# A nanobody against a NifU C-terminal domain

A lone tryptophan sits among isoleucines and charged side chains on a binding site built mostly from strands. It belongs to the target, the NIF system FeS cluster assembly NifU C-terminal domain-containing protein of a Thermoprotei archaeon.

Target sequence: MRPNNCKASYGDRYEKNRASPNIMDALREKIERAIDIYNRYRAPEAIASLISIDNKKVIIKFKGPFCVGCGISDWIEDFKYVLLEEFGMDTEIMELKEVRNEDSRWIIAIFKLLNP

Starting nanobody (118 residues): QVQLVETGGGLVQPGGSLKLSCAASGSLSSFDVVGWYRQAPGKQRELVATMSSDGGINSEDSVKGRFTISRDNAKNTVYLQMNSLKPEDTAVYYCNAIDLSEDAQEYWGQGTQVTVSS

Predicted starting complex, target first:
């Protein structure tokens, strides 16, 4: 089974032809694995997906029934702790924003990378 | 209210190329994230590539090396250059923009169809 934002495929697209450092690939892999762990334990109440990543911050979308309850920040903090406990990645939640849409709510969270 | 309009989709043979354009009715530089998503029939919409305001790029592994996201702020346009197209790339492609200012907003285009078939 593939995650929504990952596909297993082979090709000649190798990292040695890339201009960016291998550090970003390692960081991204950790974030993707953290998302898999989070979703394994928190879905379907909260489902995380990667929106954007750079060497300073990670933007994660959280969707699910947790958006209508109390304690929204605790659900987002759970992701921070997955990053720290499983991957040693220390982060700070910079922003927590509700995104207004038709019949559902998302939470967009920005995690500042303290020591990637 | 911002409107996003995609153009450039169409029918192309495997191995071909297409360049998608997304014209924004407002200032593109005000968005924290812009990007492209796609949805094949019977599947959930999935991220293809995003670009943060700082220039950070996130791309789905299956399109790395084949698809390149770029932007031209003067023209308020986001692009997706799609090379080495495969039948698996067949989908409706959507432009997306996220404004994380005080009242966070997410904007979607109406989509453009890309069909890769021999």
């Amino acid at each position: 089974m593939r995650p929504n934002n990952c596909k297993a495929s082979y090709g000649d697209r190798y990292e040695k032809n890339r201009a960016s450092p291998n550090i970003m690939d390692a960081l991204r892999e950790k974030i993707e694995r953290a998302i898999d762990i989070y979703n394994r334990y928190r879905a379907p109440e909260a489902i995380a997906s990667l929106i954007s990543i750079d060497n300073k911050k990670v933007i994660i979308k959280f969707k699910g029934p947790f958006c209508v309850g109390c304690g929204i920040s605790d659900w987002i903090e759970d992701f921070k702790y997955v990053l720290l406990e499983e991957f040693g990645m220390d982060t700070e939640i910079m922003e927590l924003k509700e995104v207004r849409n038709e019949d559902s709510r998302w939470i967009i969270a920005i995690f500042k990378l303290l020591n990637p | 209210q911002v409107q996003l309009v995609e153009t450039g989709g169409g029918l192309v043979q495997p191995g071909g190329s297409l360049k998608l354009s997304c014209a924004a009715s407002g200032s593109l530089s005000s968005f924290d994230v812009v990007g492209w998503y796609r949805q094949a029939p019977g599947k959930q919409r999935e991220l293809v590539a995003t670009m943060s305001s700082d220039g950070g790029i996130n791309s789905e592994d299956s399109v790395k090396g084949r698809f390149t996201i770029s932007r031209d702020n003067a023209k308020n346009t986001v692009y997706l250059q799609m090379n080495s197209l495969k039948p698996e790339d067949t989908a409706v492609y959507y432009c997306n923009a996220i404004d994380l200012s005080e009242d966070a907003q997410e904007y979607w285009g109406q989509g453009t169809q890309v069909t890769v078939s021999s």

All structures and binding changes here are computed, not measured. Numbering runs sequentially along each chain and follows no antibody scheme. Target residues are always marked "target"; all others are the binder's. Each trial mutates the template, meaning the best design so far.

At the start, Val33 in the CDR1 loop rests on target Ile51 and Ser52. CDR2 makes polar contacts with target Arg28, Ile51 and Lys57, while CDR3 reaches target Lys97, Asn101, Ile108 and Ile110.

## The CDR2 and CDR3 contact patches

Is the Ser52Ala, Asn58Arg and Ala104Leu variant an improvement or a regression? A large regression in predicted binding. In the template, Ser52 grazes the target, Asn58 hydrogen-bonds to target Arg28 and leans on target Leu50, and Ala104 lies against target Lys97. The variant cannot be placed reliably. An arginine facing another arginine may be repelled, but the three mutations cannot be judged separately.

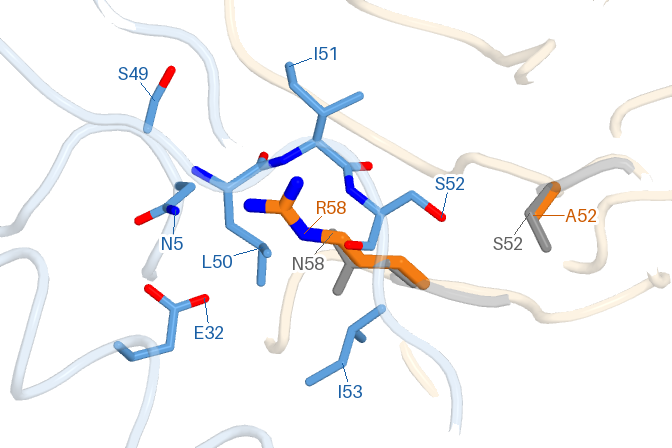
Asn58Arg and Ser52Ala are overlaid on the template's pose near target Leu50, Ile51 and Ser52, with old side chains gray, new ones orange and target residues blue. In every panel, a dashed line is a polar contact in that particular model; a bond that most other predictions lack is treated as absent in the text.

How would you characterise the outcome of Gly56Arg? Predicted binding is severely impaired. Gly56 only brushes target Ile53 and Asp54, and with arginine there, no dependable complex emerges. Although a nearby target aspartate looks inviting for a positive charge, the position probably lacks room for so long a side chain.

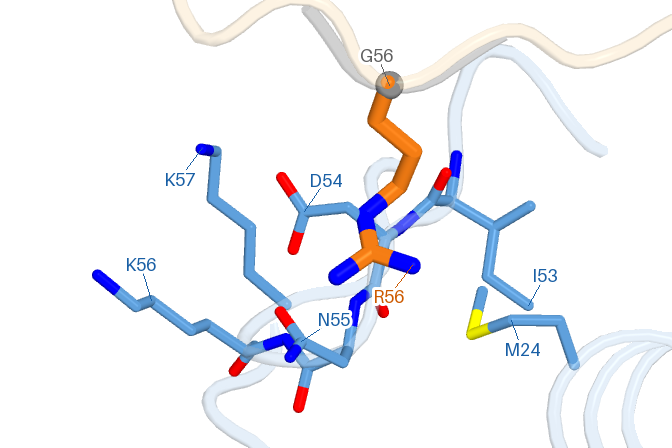
Gly56Arg is overlaid on the template's pose beside target Ile53, Asp54 and Lys57.

Is Asp54Gly with Gly56Ala an upgrade or a downgrade? Neither; it is a predicted sideways move, and the template stays. Removing Asp54 sacrifices a salt bridge to target Lys57 but relieves a like-charge encounter with target Asp54, against which Ala56 and Ser52 now settle. Elsewhere, Leu47 leaves target Ile51, and Leu100 replaces Ser101 in bonding to target Lys97. These gains and losses may cancel.

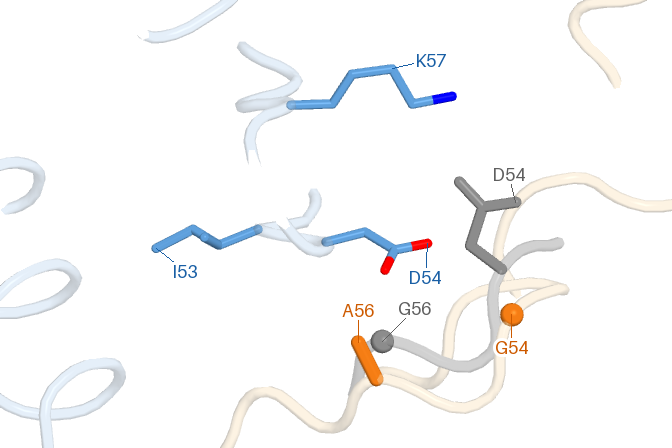
Asp54Gly and Gly56Ala appear with target Ile53, Asp54 and Lys57.

Does Leu100Ala with Gln105Glu do anything to binding at all? Yes, it is predicted to weaken it greatly. Leu100 covers target Ile108 and Ile110, whereas Gln105 has no steady partner. The variant finds no convincing fit. Shortening the leucine plausibly uncovers a hydrophobic patch, though the added negative charge could also contribute.

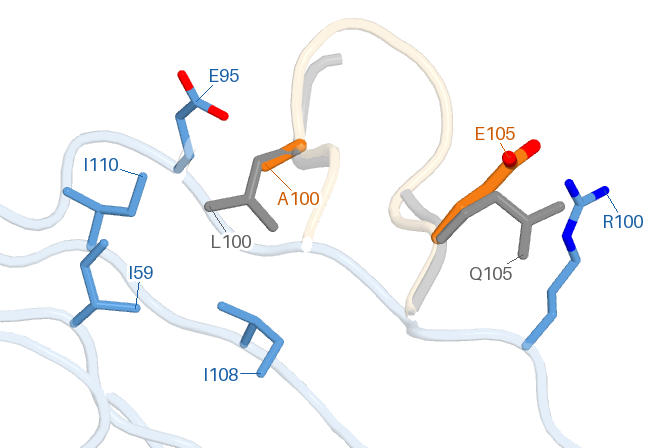
Leu100Ala and Gln105Glu are overlaid on the template's pose near target Arg100, Ile108 and Ile110.

Does Ser59Lys improve on the template or fall behind it? Neither; it is modelled on par and is not kept. The backbone hydrogen bond from Ser59 to target Arg28 fades to a light touch, and Leu47 leaves target Ile51. Possibly in compensation, Ala104 meets target Val99 and Glu106 forms a salt bridge with target Lys61.

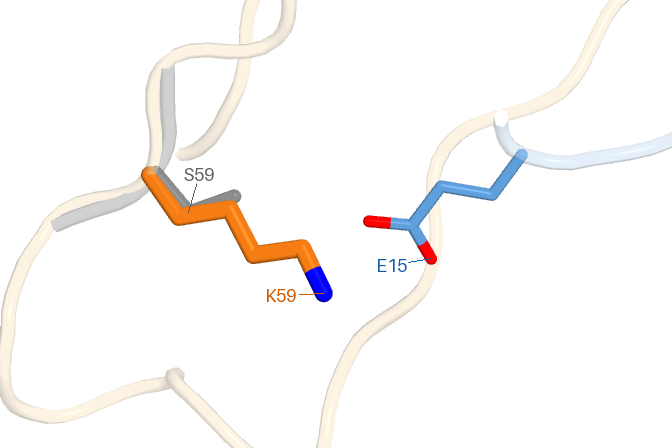
Ser59Lys appears with target Glu15, the old binder overlaid on the new pose.

## Around the target's Ile51 strand

What is the binding outcome of Val33Ile? Predicted binding improves, and this variant becomes the template. Valine touches target Ile51 and Ser52; isoleucine, one carbon larger, spans target Ile51 and Ile59, which is probably a better hydrophobic match. CDR3 also adjusts, gaining hydrogen bonds to target Lys97 and Trp106 and contact with target Val99, while releasing target Ile110.

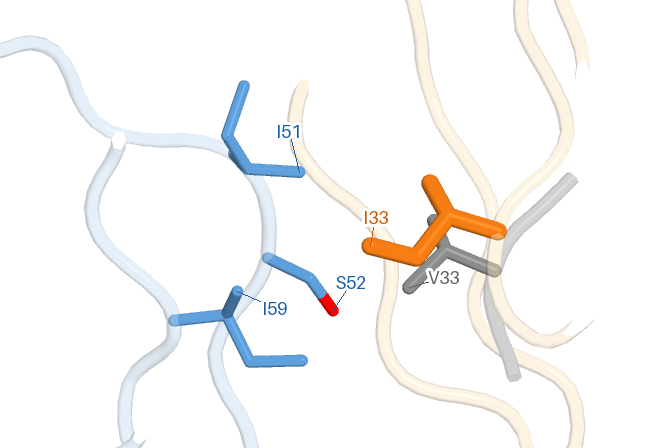
Val33Ile is shown with target Ile51, Ser52 and Ile59.

Would Gly56Leu with Ser59Thr be an upgrade or a downgrade? A steep predicted downgrade. Gly56 skims target residues 52 to 54, and Ser59 now only grazes target Arg28. The variant has no trustworthy placement. Crowding at position 56 would agree with the arginine result, although the threonine may share the blame.

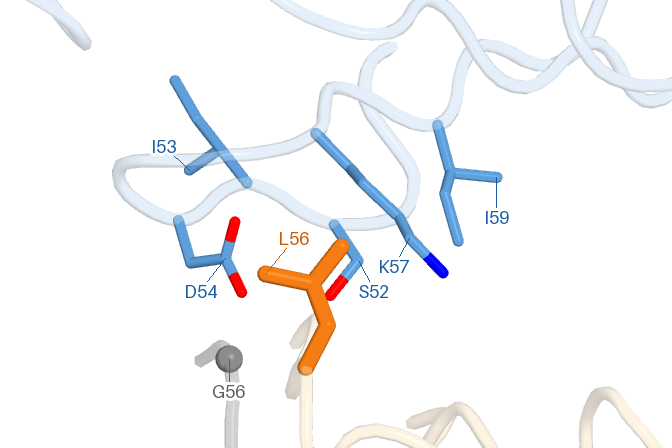
Gly56Leu is shown beside target Ser52, Ile53 and Asp54.

## CDR3 near target Arg100, and the CDR2 turn

Do Gly56Thr and Glu106Val together affect binding? Yes, they weaken it sharply in the prediction. Glu106 pairs backbone to backbone with target Arg100, hydrogen-bonds to target Asn101 and Trp106, and rests on that tryptophan. Valine cannot make side-chain hydrogen bonds, and branched threonine may crowd position 56. Either could explain why no reliable complex appears.

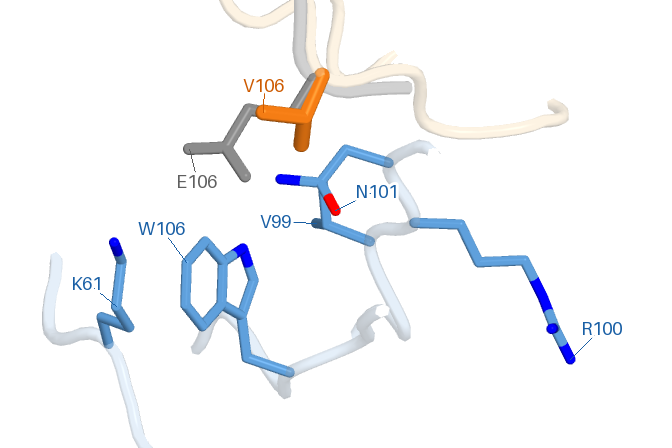
Glu106Val is overlaid on the template's pose near target Arg100, Asn101 and Trp106.

Is Gln105Tyr an improvement or a regression? A predicted improvement, and it joins the template. Glutamine scarcely reaches target Val99 and Arg100. Tyrosine lies against target Arg100 and Asn101 and hydrogen-bonds to the backbone of target Glu102, so a broad ring with a polar tip seems to suit this surface. Farther away, Asn58 meets target Ser52 and Lys64 gains a salt bridge to target Asp25.

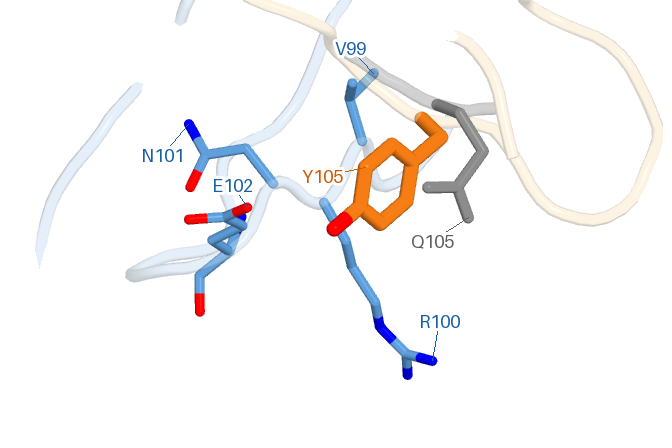
Gln105Tyr appears with target Val99, Arg100, Asn101 and Glu102.

How does binding fare with Ala104Asp and Tyr105Trp? It is predicted to be badly impaired. Ala104 nestles against target Lys97 and Val99 and shares a backbone hydrogen bond with target Arg100. Aspartate may be costly to bury there, and tryptophan is bulkier than tyrosine and lacks its hydroxyl. With both changed and no settled pose, the cause stays open.

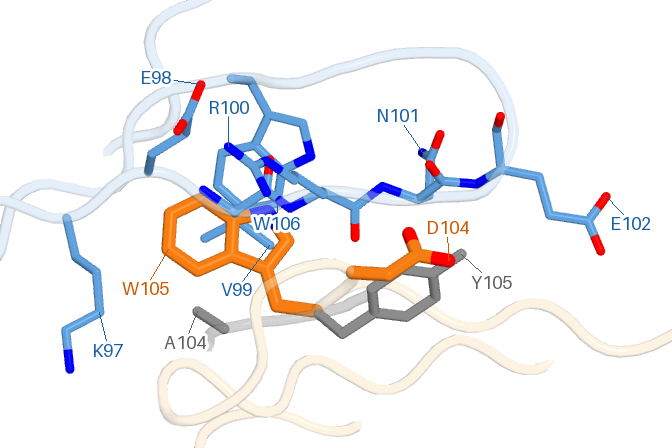
Ala104Asp and Tyr105Trp are overlaid on the template's pose along target Lys97 to Glu102.

Is Ser52Thr with Gly56Ala an upgrade or a downgrade? A predicted upgrade, and both mutations are carried forward. Thr52, like serine, only brushes target Ser52 and Ile59. Position 56 trades a backbone hydrogen bond to target Ser52 for packing against target Asp54. Ile57 loses its backbone pairing with target Ile53, and Asn58 leaves target Leu50. A methyl group apparently fits at 56, but the contacts do not clearly explain the gain.

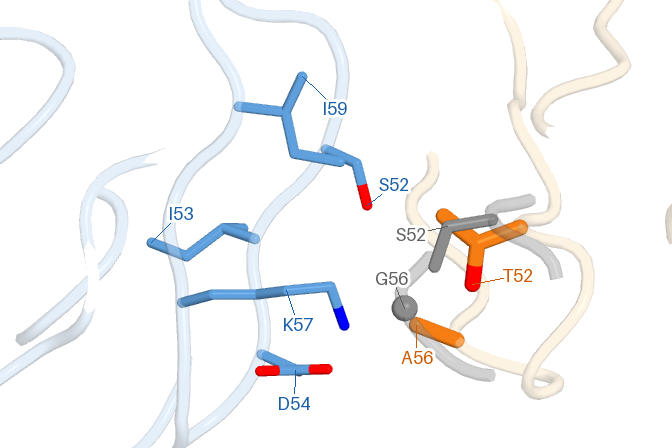
Gly56Ala and Ser52Thr appear with target Ser52, Asp54 and Ile59.

## Across the three binder loops

Does reverting with Ile33Val and Tyr105Gln do anything to binding? Yes, modelled binding becomes much weaker. Val33 hardly reaches target Ile51 and Ile59, and Gln105 gives up the tyrosine's contacts to graze target Val99. Ile98 also leaves target Trp106, and Ala104 loses its backbone bond to target Arg100. This agrees with the earlier trials that changed each position alone.

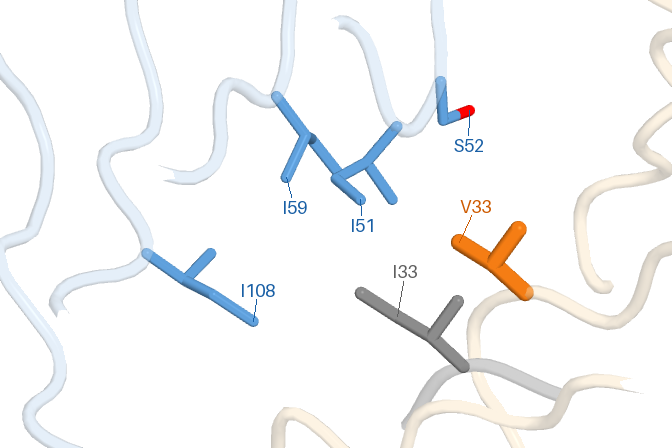
Ile33Val is shown with target Ile51, Ser52, Ile59 and Ile108.

Is Asp54Gly by itself an improvement or a regression? A large predicted regression. Glycine cannot keep the salt bridge to target Lys57, and the variant no longer docks convincingly. The bridge may outweigh repulsion from target Asp54 here, or glycine may loosen the turn. Yet the same mutation, paired with Gly56Ala, is neutral in the starting design, so its cost appears to depend on the surrounding sequence.

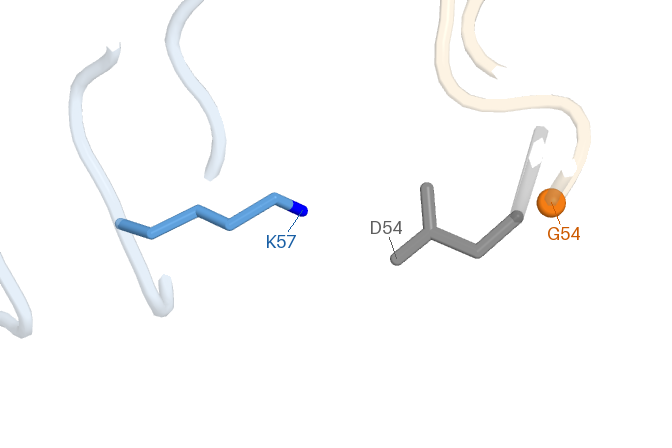
Asp54Gly is overlaid on the template's pose beside target Lys57.

How would you describe the effect of Thr50Ile with Tyr105Phe? Computed binding is heavily impaired. Thr50 hydrogen-bonds to the backbone of target Ile51, and Tyr105 to that of target Glu102. Both replacements lack a hydroxyl, and the variant's placement is uncertain. At least one bond probably matters, though the bulk of isoleucine could also interfere.

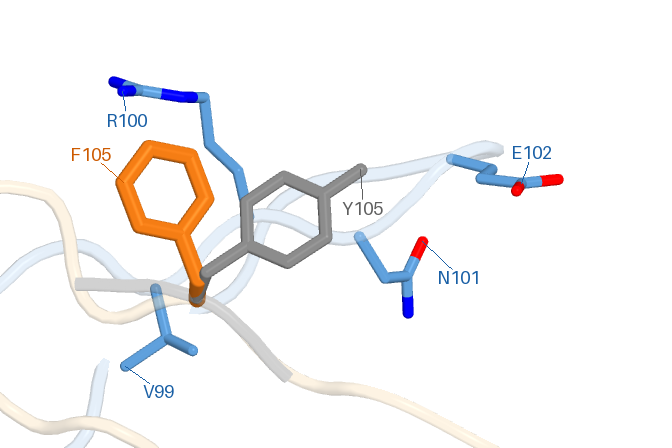
Tyr105Phe is overlaid on the template's pose near target Arg100, Asn101 and Glu102.

Does Ala104Pro count as an upgrade or a downgrade? Neither; predicted binding holds about level, and alanine stays. Proline preserves the contacts with target Lys97 and Val99 and the backbone bond to target Arg100, presumably through its carbonyl, since it has no amide hydrogen. Ser101 loses its bond to target Lys97 with no evident net cost.

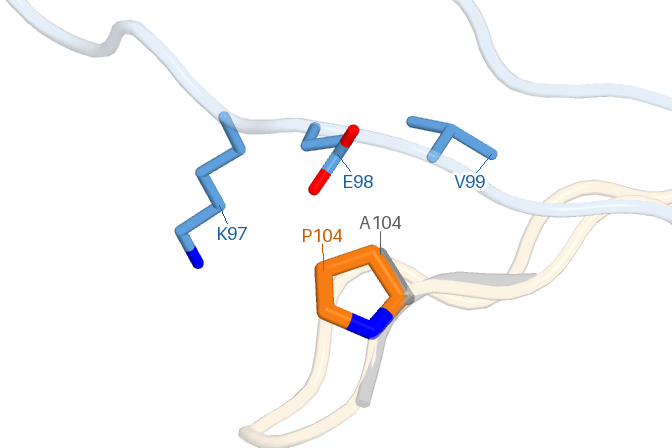
Ala104Pro appears with target Lys97, Glu98 and Val99.

Do Asn58Thr, Ser101Gly and Glu102Asp change binding at all? Yes, they are predicted to strengthen it, and all three enter the template. Asn58 hydrogen-bonds to target Arg28 and touches target Ser52; Thr58 lies against target Ser52 and Ile53 and bonds to the latter's backbone. Gly101 keeps the backbone bond to target Lys97, and position 102 still has no steady partner. The visible change is at 58, but the credit belongs to the set.

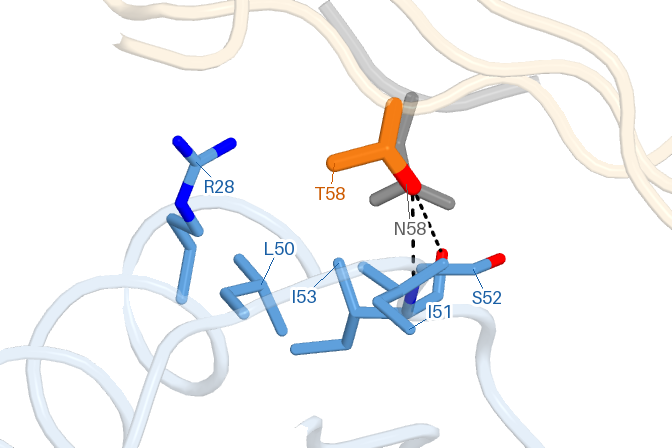
Asn58Thr is shown with target Arg28, Ser52 and Ile53.

Is the Asp54Gln, Ala104Asp and Tyr105Asn variant an improvement or a regression? A large regression in expected binding. The mutations remove the charge that pairs with target Lys57, put a charge beside target Val99, and take the ring away from target Arg100 and Asn101. No credible pose results, and any of the three could be responsible.

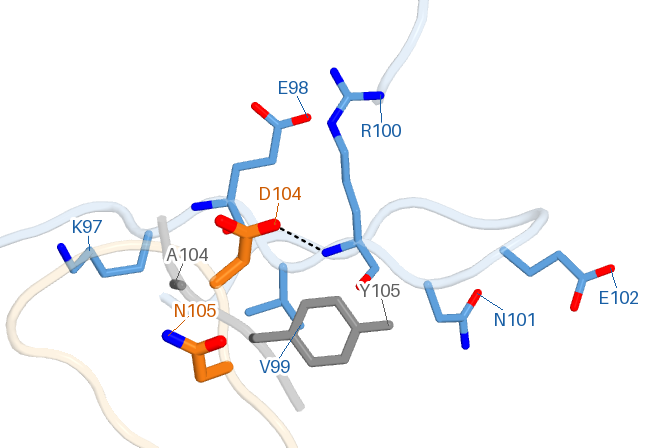
Ala104Asp and Tyr105Asn are overlaid on the template's pose along target Lys97 to Glu102.

## The whole interface

The best design carries Val33Ile, Ser52Thr, Gly56Ala, Asn58Thr, Ser101Gly, Glu102Asp and Gln105Tyr. It is predicted to bind far better than the starting nanobody, and its interface is modelled with confidence.

Final sequence: QVQLVETGGGLVQPGGSLKLSCAASGSLSSFDIVGWYRQAPGKQRELVATMTSDGAITSEDSVKGRFTISRDNAKNTVYLQMNSLKPEDTAVYYCNAIDLGDDAYEYWGQGTQVTVSS

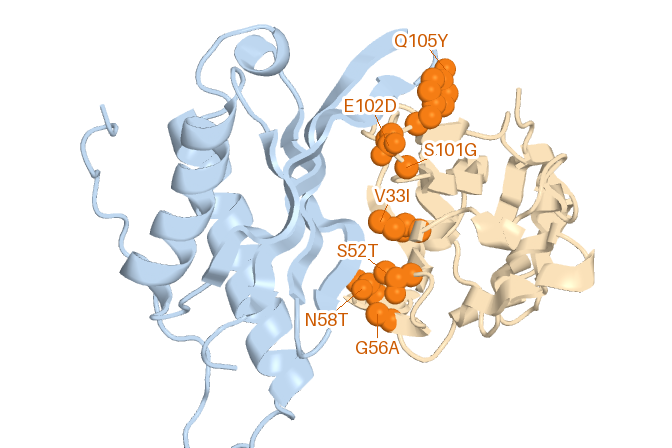
The final complex shows the target in pale blue and the binder in pale orange, with side chains that differ from the start as orange spheres.

The predictions most clearly favor isoleucine at 33, spanning target Ile51 and Ile59, and tyrosine at 105, lying along target Arg100 to Glu102. Each is supported by a single mutation.

In CDR2, they favor keeping Asp54 opposite target Lys57 and a very small residue at 56. Threonines at 50 and 58 bond to the target's backbone, and Thr52 accompanies Ala56, though the support for these comes from combined mutations. With the same caution, CDR3 appears to want hydrophobic Leu100 against target Ile108 and polar Glu106 beside target Trp106. Position 104 accepts compact, uncharged alanine or proline.

The predictions disfavor bulk at 56 and, in the later template, glycine at 54. Less certainly, they argue against arginine at 58, leucine or aspartate at 104, and any of the tested replacements for Tyr105. Overall, they favor hydrophobic side chains over the target's isoleucines, hydrogen bonds to its exposed backbone, and small residues where the two chains run close.